# Mutations in a minibinder against a Collinsella PTS IIB subunit

The target was the lactose/cellobiose-specific IIB subunit of a Collinsella PTS system, or possibly one domain of it.

Target sequence: MENVMKKVFICCTSGVTTGLLVQKIELEVSKRELPLEVEALPINVLVERLSEADAILLSPQVAFAQSGIREASDVPLASIDPDVYARADVAAIVDAALELLASNA

Starting minibinder sequence: SSEAEVDIEEIIEVIKDLLRDVLGLSDDEAERIIERILEAAGGDEEAIKEIFRALIKMIIRKKADGS

Structure prediction before any mutation:
């Protein structure tokens, strides 16, 4: 099985507040040498770029929209646990992304 | 889930962004639609969330069908 780069989107309500979190996630991805590209997007950009995603993680602030996205898209998607998000537990966030990618759901 | 954390004004701003950035409406058109949404919801937070979910679903389906 080849080492294929996967694209994971983290969705938030605004495009500004997750930059530091993404930097920490990128360090974790690099540390683990994972073939993941992680990008944070506000939901209005996400809906334009769904076809690029291999998986989507929703911040707690947009978790209420999960059913609308799931009913209209086959892209694997889950909401980030609020405690995980609040603590910036990037190991847990990366684990969640890997679970989605493995589930092929 | 932390659905109680979402500020209704933030939801309204995101709807406005969807109308302008994704649906290509002018500022005036988006504002008029926001006014109608607020009138229909009557300040009911859950009604506004349902409108948001429906809008997201519609946009994604249109783009999947889309051109």
């Amino acid at each position: 099985m080849e080492n294929v780069m996967k694209k994971v989107f983290i969705c938030c309500t605004s495009g500004v507040t997750t930059g530091l979190l993404v930097q920490k996630i990128e360090l974790e991805v690099s540390k683990r040498e994972l073939p993941l590209e992680v990008e944070a997007l506000p939901i209005n950009v996400l809906v334009e770029r769904l076809s690029e995603a291999d998986a989507i993680l929703l911040s707690p602030q947009v978790a209420f929209a999960q059913s609308g996205i799931r009913e209209a898209s086959d892209v694997p998607l889950a909401s980030i646990d609020p405690d995980v998000y609040a603590r910036a537990d990037v190991a847990a966030i990366v684990d969640a992304a890997l679970e989605l990618l493995a589930s092929n759901a | 889930s932390s659905e109680a954390e979402v500020d209704i004004e933030e939801i309204i701003e995101v709807i406005k962004d969807l109308l302008r950035d994704v649906l290509g409406l002018s500022d005036d058109e988006a504002e008029r639609i926001i006014e109608r949404i607020l009138e229909a919801a009557g300040g009911d937070e859950e009604a506004i969330k349902e409108i948001f979910r429906a809008l997201i679903k519609m946009i994604i389906r249109k783009k999947a069908d889309g051109s």

All structures, and every verdict on whether binding rose, fell or held steady, were computed rather than measured.

## K63->A

K63->A reduced predicted binding relative to the starting design, the first incumbent. In binder helix 3, lysine had rested against target E48, whereas alanine touched target V47. The pose shifted, drawing binder V14 and L18 toward target I43 and separating binder V6 from target F64. A long, positive side chain probably suited the acidic E48 better.

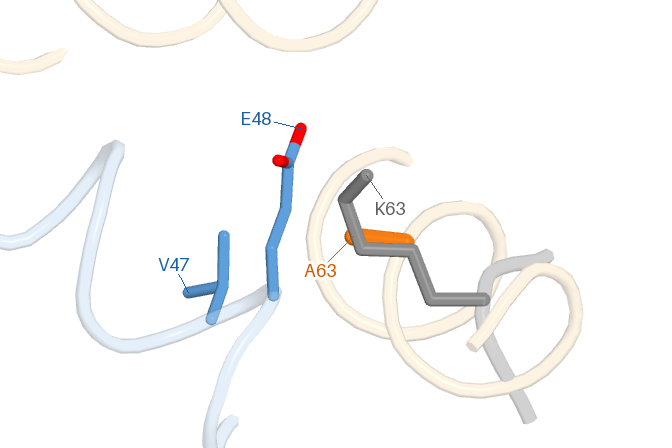
K63->A near target V47 and E48, with the old binder laid onto the new pose, the old side chain gray, the new one orange and target residues blue. Here and below, any dashes link polar atoms that lie close in one sampled model; some don't hold up in repeat predictions, and the text doesn't count them.

## D17->Y

Predicted binding was also reduced by D17->Y. Aspartate in binder helix 1 had only grazed target N44, and tyrosine lay against it. Binder V14 and I56 gained contact with target I43 and I69, respectively, while binder R53 lost its packing against target F64. These exchanges did not clearly explain the decline.

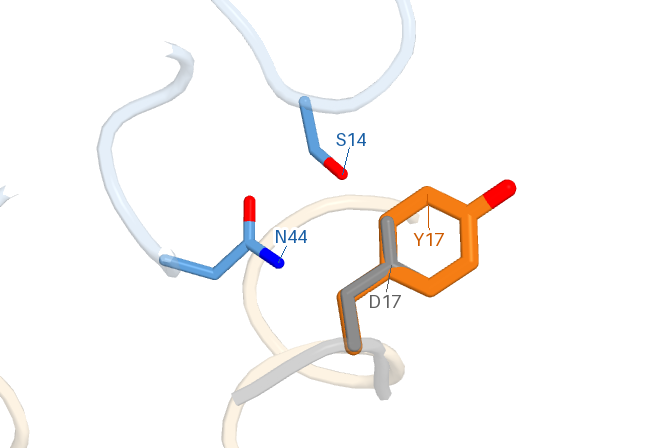
D17->Y with target S14 and N44.

## S2->W + V22->K + K57->H + I59->F

With S2->W + V22->K + K57->H + I59->F, predicted binding was greatly reduced, and the binder could not be placed reliably. Binder S2 had made no lasting contact, but V22 and I59 had both met target V47, and K57 had formed a salt bridge with target E71. Added charge and bulk around V47 may have been disruptive, although no mutation could be blamed individually.

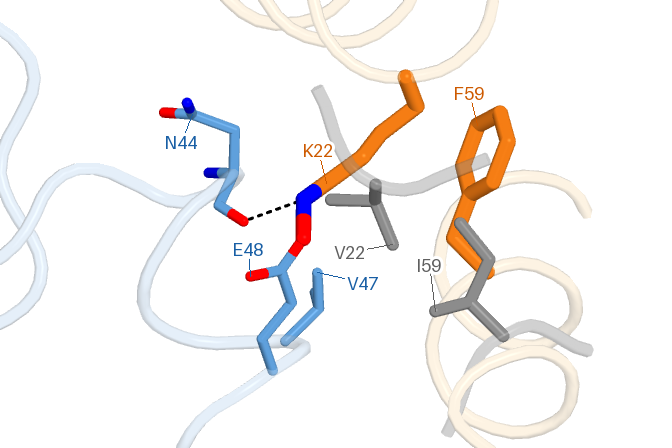
V22->K and I59->F with target N44, V47 and E48.

## S1->D + K63->S

The mutant S1->D + K63->S had reduced predicted binding. Neither residue at binder position 1 engaged the target consistently. Serine at 63 gave up the lysine's contact with target E48, and binder F52 parted from target A65. The resemblance to K63->A suggested that shortening the lysine was again costly.

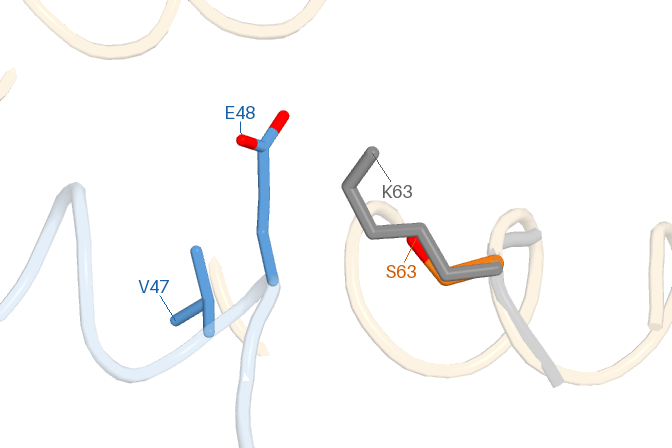
K63->S with target V47 and E48.

## E10->K + R53->F

E10->K + R53->F sharply reduced predicted binding and left no trustworthy model of the complex. Binder E10, in helix 1, had hydrogen-bonded to target T13, while R53, in helix 3, had lain against target F64 and bonded to its backbone. Phenylalanine has no side-chain donor for such a bond, but its effect could not be separated from the charge reversal at 10.

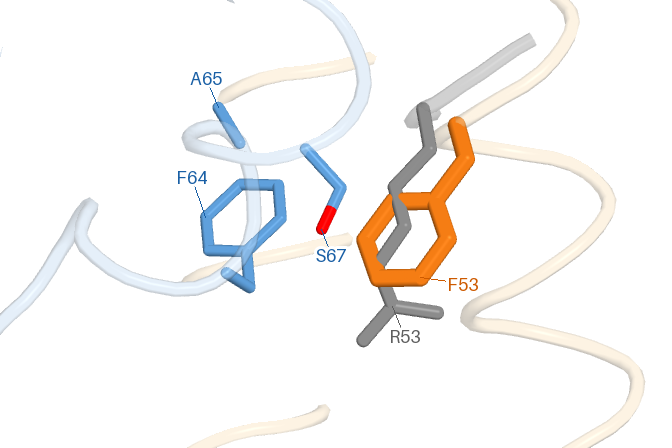
R53->F with target F64, A65 and S67.

## L18->K

On its own, L18->K reduced predicted binding so severely that no dependable pose emerged. The leucine, in binder helix 1, had rested against target N44, near the nonpolar I43 and V47. Lysine may have introduced a charge that was costly to bury, or disturbed the packing between the binder's own helices.

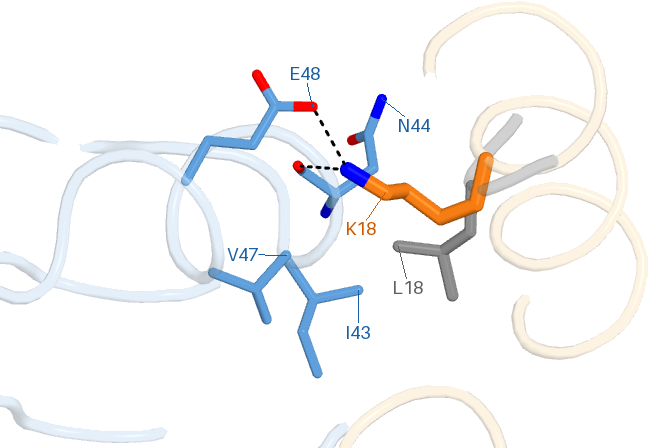
L18->K with target I43, N44, V47 and E48.

## V22->N

Predicted binding was improved by V22->N, and this mutant became the incumbent. Valine in binder helix 1 had made only packing contacts with target N44, V47 and E48. Asparagine hydrogen-bonded to the N44 backbone and to E48, suggesting that a compact, neutral amide suited this partly polar surface. Elsewhere, binder I56 reached target I69, and binder R61 left target A72.

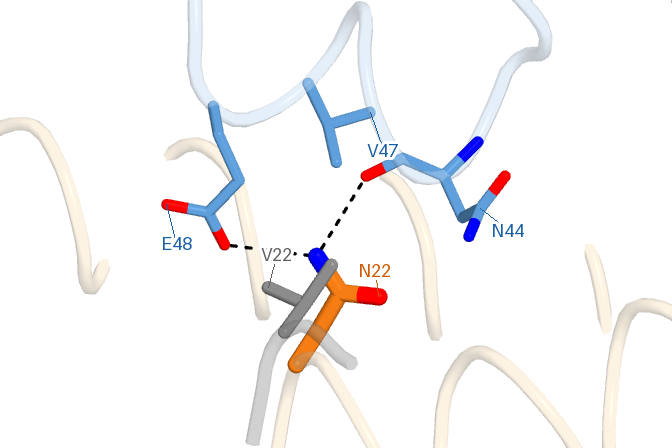
V22->N with target N44, V47 and E48.

## S1->A + L18->V

S1->A + L18->V lowered predicted binding. In the new incumbent, binder S1 had hydrogen-bonded to target D83, an interaction that alanine lost. Valine at 18 still touched target N44, but it is smaller than leucine and less favorable in a helix. Either mutation could have been responsible.

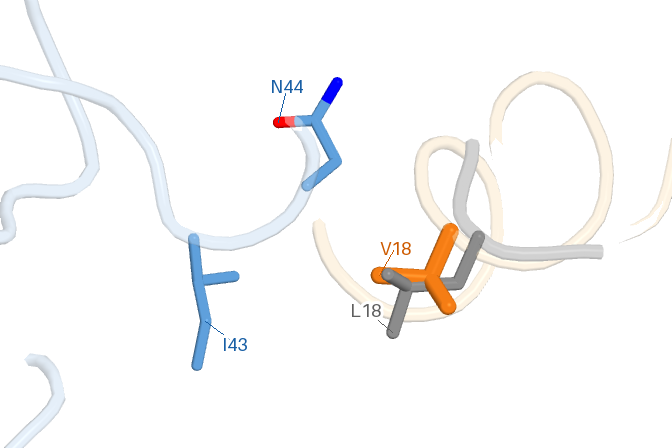
L18->V with target I43 and N44.

## A4->Y + E9->P

The pair A4->Y + E9->P improved predicted binding and was carried forward. In the binder's N-terminal loop, alanine had touched target P60 and P82, whereas tyrosine lay against P60 and Q61. Aromatic rings often pack well against proline, which offered one explanation. Binder position 9 stayed clear of the target, although proline may have helped by stiffening the start of helix 1.

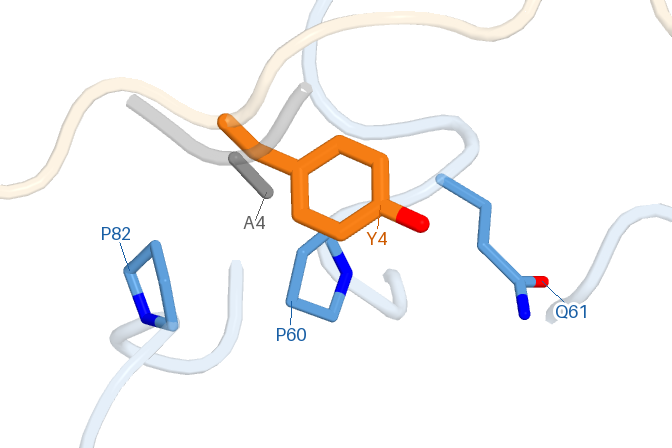
A4->Y with target P60, Q61 and P82.

## V6->P + V14->L

Predicted binding improved again with V6->P + V14->L, which became the incumbent. Proline in the binder loop kept valine's contact with target F64 and added Q61. In helix 1, the longer leucine reached F64, where valine had touched target T13. Binder Y4 gained target Y85 and A86, and binder D21 hydrogen-bonded to target N44.

Binder E10 lost its hold on T13, and binder R53 its packing against F64. Better nonpolar enclosure of the F64 ring plausibly outweighed these losses, though neither mutation was tested alone.

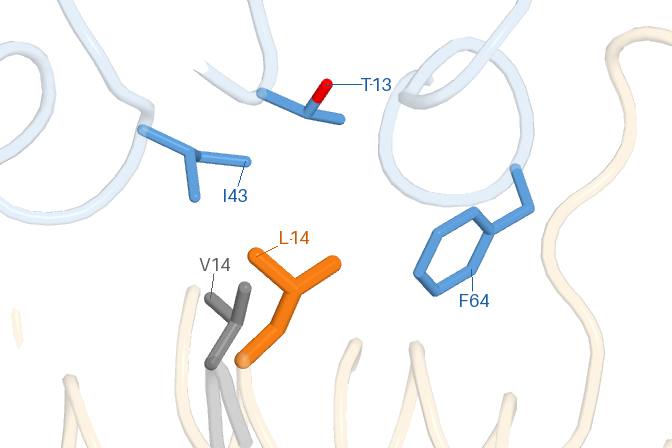
V14->L with target T13, I43 and F64.

## Y4->W + K49->F

A large reduction in predicted binding followed Y4->W + K49->F. Tryptophan kept target P60, Q61 and Y85, exchanged A86 for P82, and hydrogen-bonded to the P82 backbone. Phenylalanine at 49, in binder helix 3, touched target F64 as lysine had. However, binder P6 lost target Q61 and F64, and binder L14 also lost F64. One or both larger rings may have displaced these neighbors.

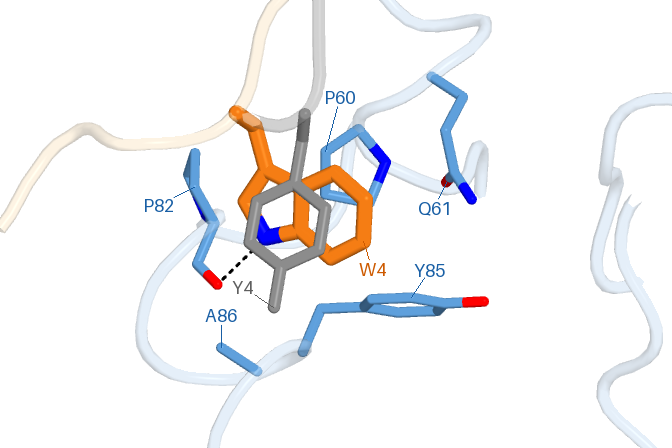
Y4->W with target P60, Q61, P82, Y85 and A86.

## I33->V + K57->V

I33->V + K57->V left predicted binding essentially unchanged, and the incumbent was retained. Position 33, in binder helix 2, lay outside the interface. Valine at 57 kept target G68 and E71 but lost A72 and the salt bridge to E71. Binder R61 formed a bridge to E71 instead, which may have compensated.

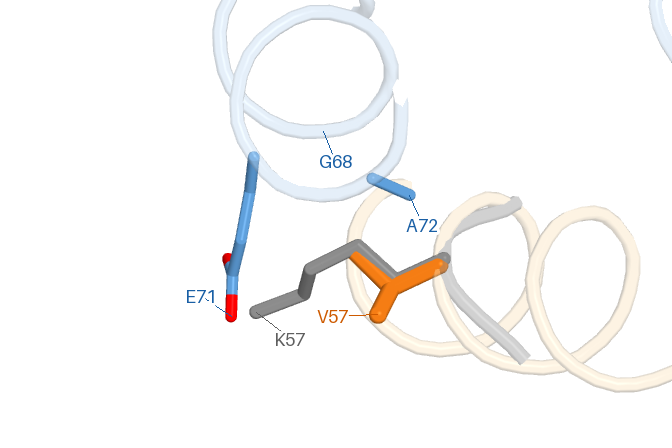
K57->V with target G68, E71 and A72.

## P6->Y + L14->E + L18->I + K57->E

Predicted binding fell steeply with P6->Y + L14->E + L18->I + K57->E. Tyrosine at 6 preserved the contacts with target Q61 and F64, but glutamate at 14 abandoned F64 for target T13 and hydrogen bonds to target S14. Isoleucine at 18 scarcely reached target N44. Glutamate at 57 replaced the salt bridge with a like charge beside target E71. Repulsion and lost nonpolar contact were both plausible causes, and their shares were unknown.

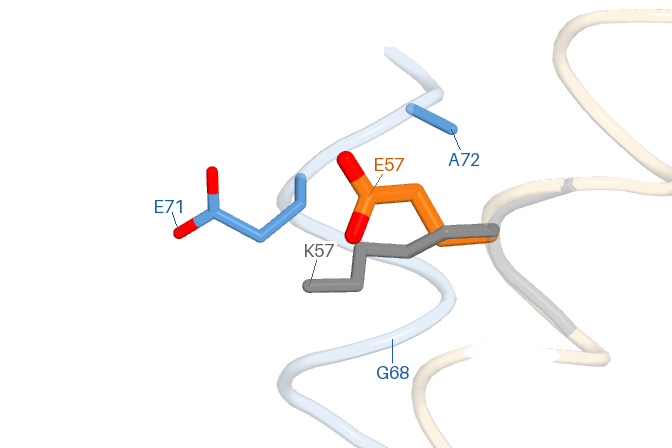
K57->E with target G68, E71 and A72.

## A64->K

A64->K made no appreciable difference to predicted binding and was not kept. Near the end of binder helix 3, alanine had been free of the target, while lysine hydrogen-bonded to the backbone of target A72. Such a peripheral bond may have gained little over bonding to water.

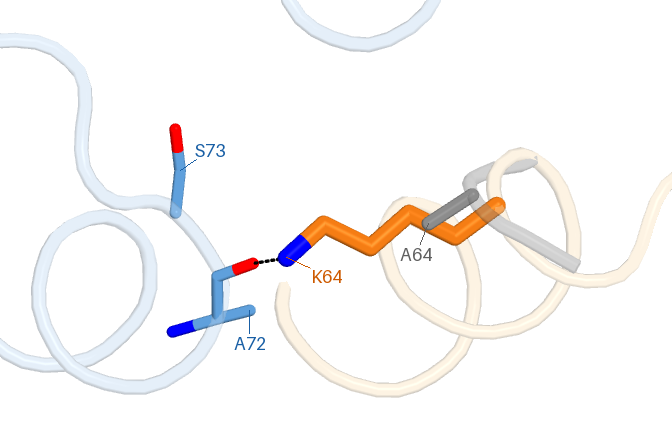
A64->K with target A72 and S73.

## K57->V + A64->K

Combining K57->V + A64->K likewise left predicted binding about level with the incumbent, which stayed in place. Binder K64 again bonded to the target A72 backbone, and binder R61 again took over the salt bridge to target E71 as V57 settled against G68 and E71. Lysine at 57 therefore appeared dispensable when a neighbor could supply the charge.

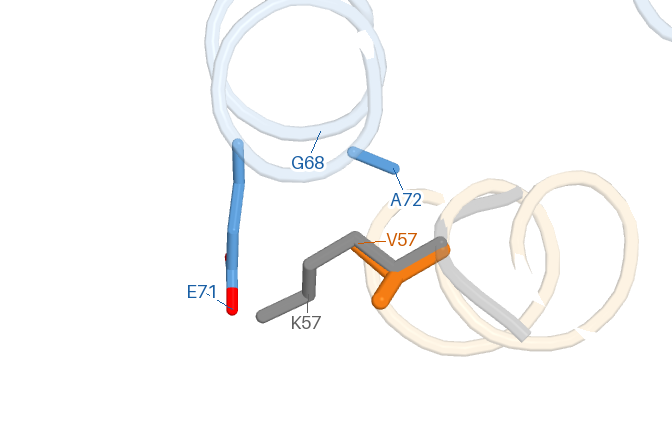
K57->V with target G68, E71 and A72.

## P6->I

Predicted binding was effectively unchanged by P6->I, so proline was retained. Isoleucine touched target Q61 and F64 just as proline had. This binder loop position seemed to depend more on modest nonpolar bulk than on proline's rigidity.

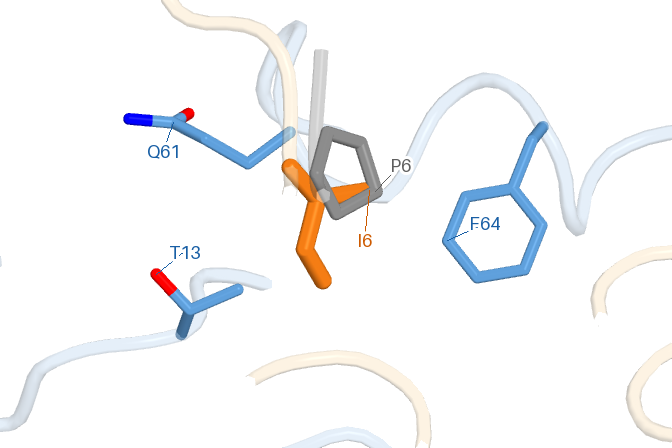
P6->I with target T13, Q61 and F64.

## A54->R + I56->L + K57->V + I59->A

A54->R + I56->L + K57->V + I59->A, all in binder helix 3, improved predicted binding and became the incumbent. Position 54 remained off the interface. Leucine at 56 kept target I43 and I69 but released V47, which alanine at 59 now only brushed. Binder N22 gained contact with V47, while binder L18 lost target N44. Valine at 57 lay against target G68, E71 and A72, with binder R61 bridging to E71.

Because K57->V had made little difference in earlier mutants, the gain probably required at least one of the other mutations. Less bulk around V47 may have allowed the helices to seat better.

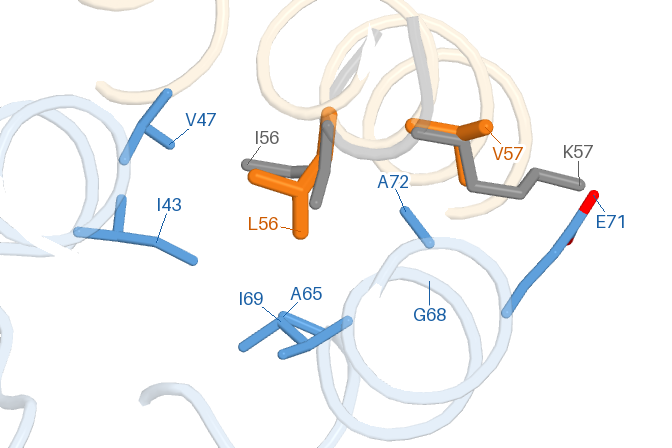
I56->L and K57->V with target I43, V47, A65, G68, I69, E71 and A72.

## L25->K

With L25->K, predicted binding stayed about the same, and the mutation was not adopted. Neither side chain at this position, in the loop after binder helix 1, made a persistent contact with the target, consistent with the lack of effect.

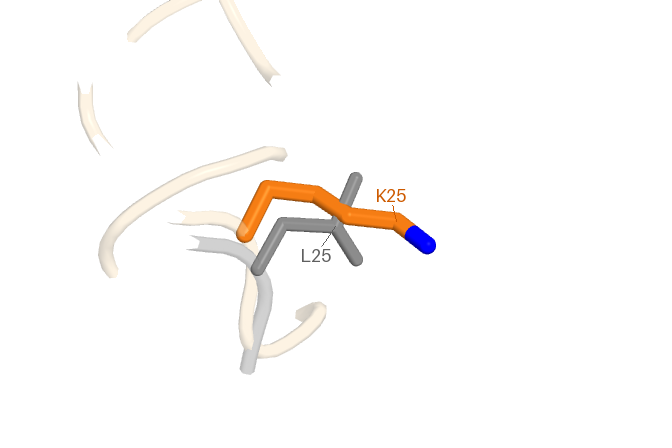
L25->K, with no target residue near enough to be drawn.

## K49->I + K63->M

K49->I + K63->M reduced predicted binding, leaving the incumbent in place. Isoleucine still touched target F64. Methionine still touched target E48 but could not form the salt bridge that binder K63 made in the incumbent. The hydrogen bonds from binder N22 to E48 and from binder R53 to the F64 backbone disappeared, as did contact between binder L56 and target I69, although R53 gained a salt bridge to target E71. The result fitted a preference for positive charge at 63, without excluding a cost at 49.

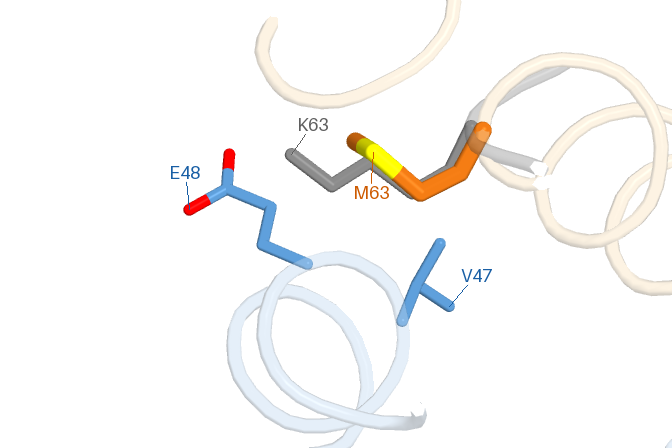
K63->M with target V47 and E48.

## The resulting design

The best design carried A4->Y + V6->P + E9->P + V14->L + V22->N + A54->R + I56->L + K57->V + I59->A. Its predicted binding was greatly improved over the start, and its interface was modelled with confidence.

Final sequence: SSEYEPDIPEIIELIKDLLRDNLGLSDDEAERIIERILEAAGGDEEAIKEIFRRLLVMAIRKKADGS

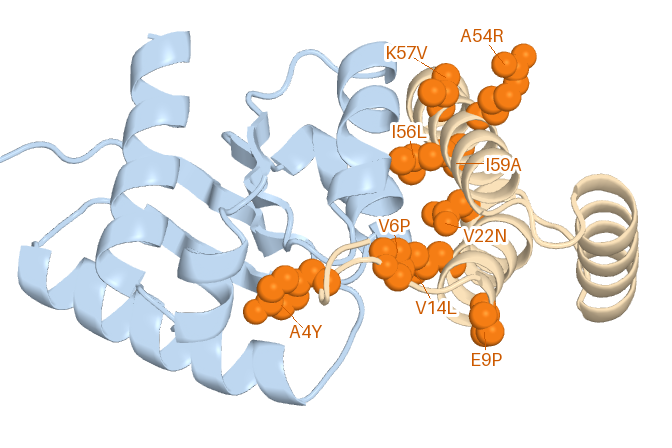
The whole final complex, with the target pale blue, the binder pale orange and side chains that differ from the start as orange spheres.

## What the target wants from a binder

The predictions favored nonpolar enclosure of target F64 by binder P6, I11, L14 and F52, with K49 alongside and R53 bonding to its backbone. Isoleucine served equally well at 6. Binder F52, L56 and I60 covered the adjoining surface of target I43, V47, L50, A65, I69 and A72, while Y4 lay against target P60 and P82.

Around this center, the predictions favored complementary polar groups: binder N22 bonding to target N44 and E48, D21 bonding to N44, and K63 pairing with E48. Target E71 was served by a positive partner at either 57 or 61, which left room for valine at 57.

The clearest things to avoid, each predicted to weaken binding on its own, were lysine at binder position 18, tyrosine at 17 and alanine at 63. Evidence from combined mutations also argued, less firmly, against other uncharged residues at 63, acids at 14 or 57, larger rings at 4 or 49, lysine at 22, and phenylalanine at 53 or 59. Extra contacts did not by themselves improve predicted binding, and the favored designs kept F64 enclosed and the nearby glutamates paired.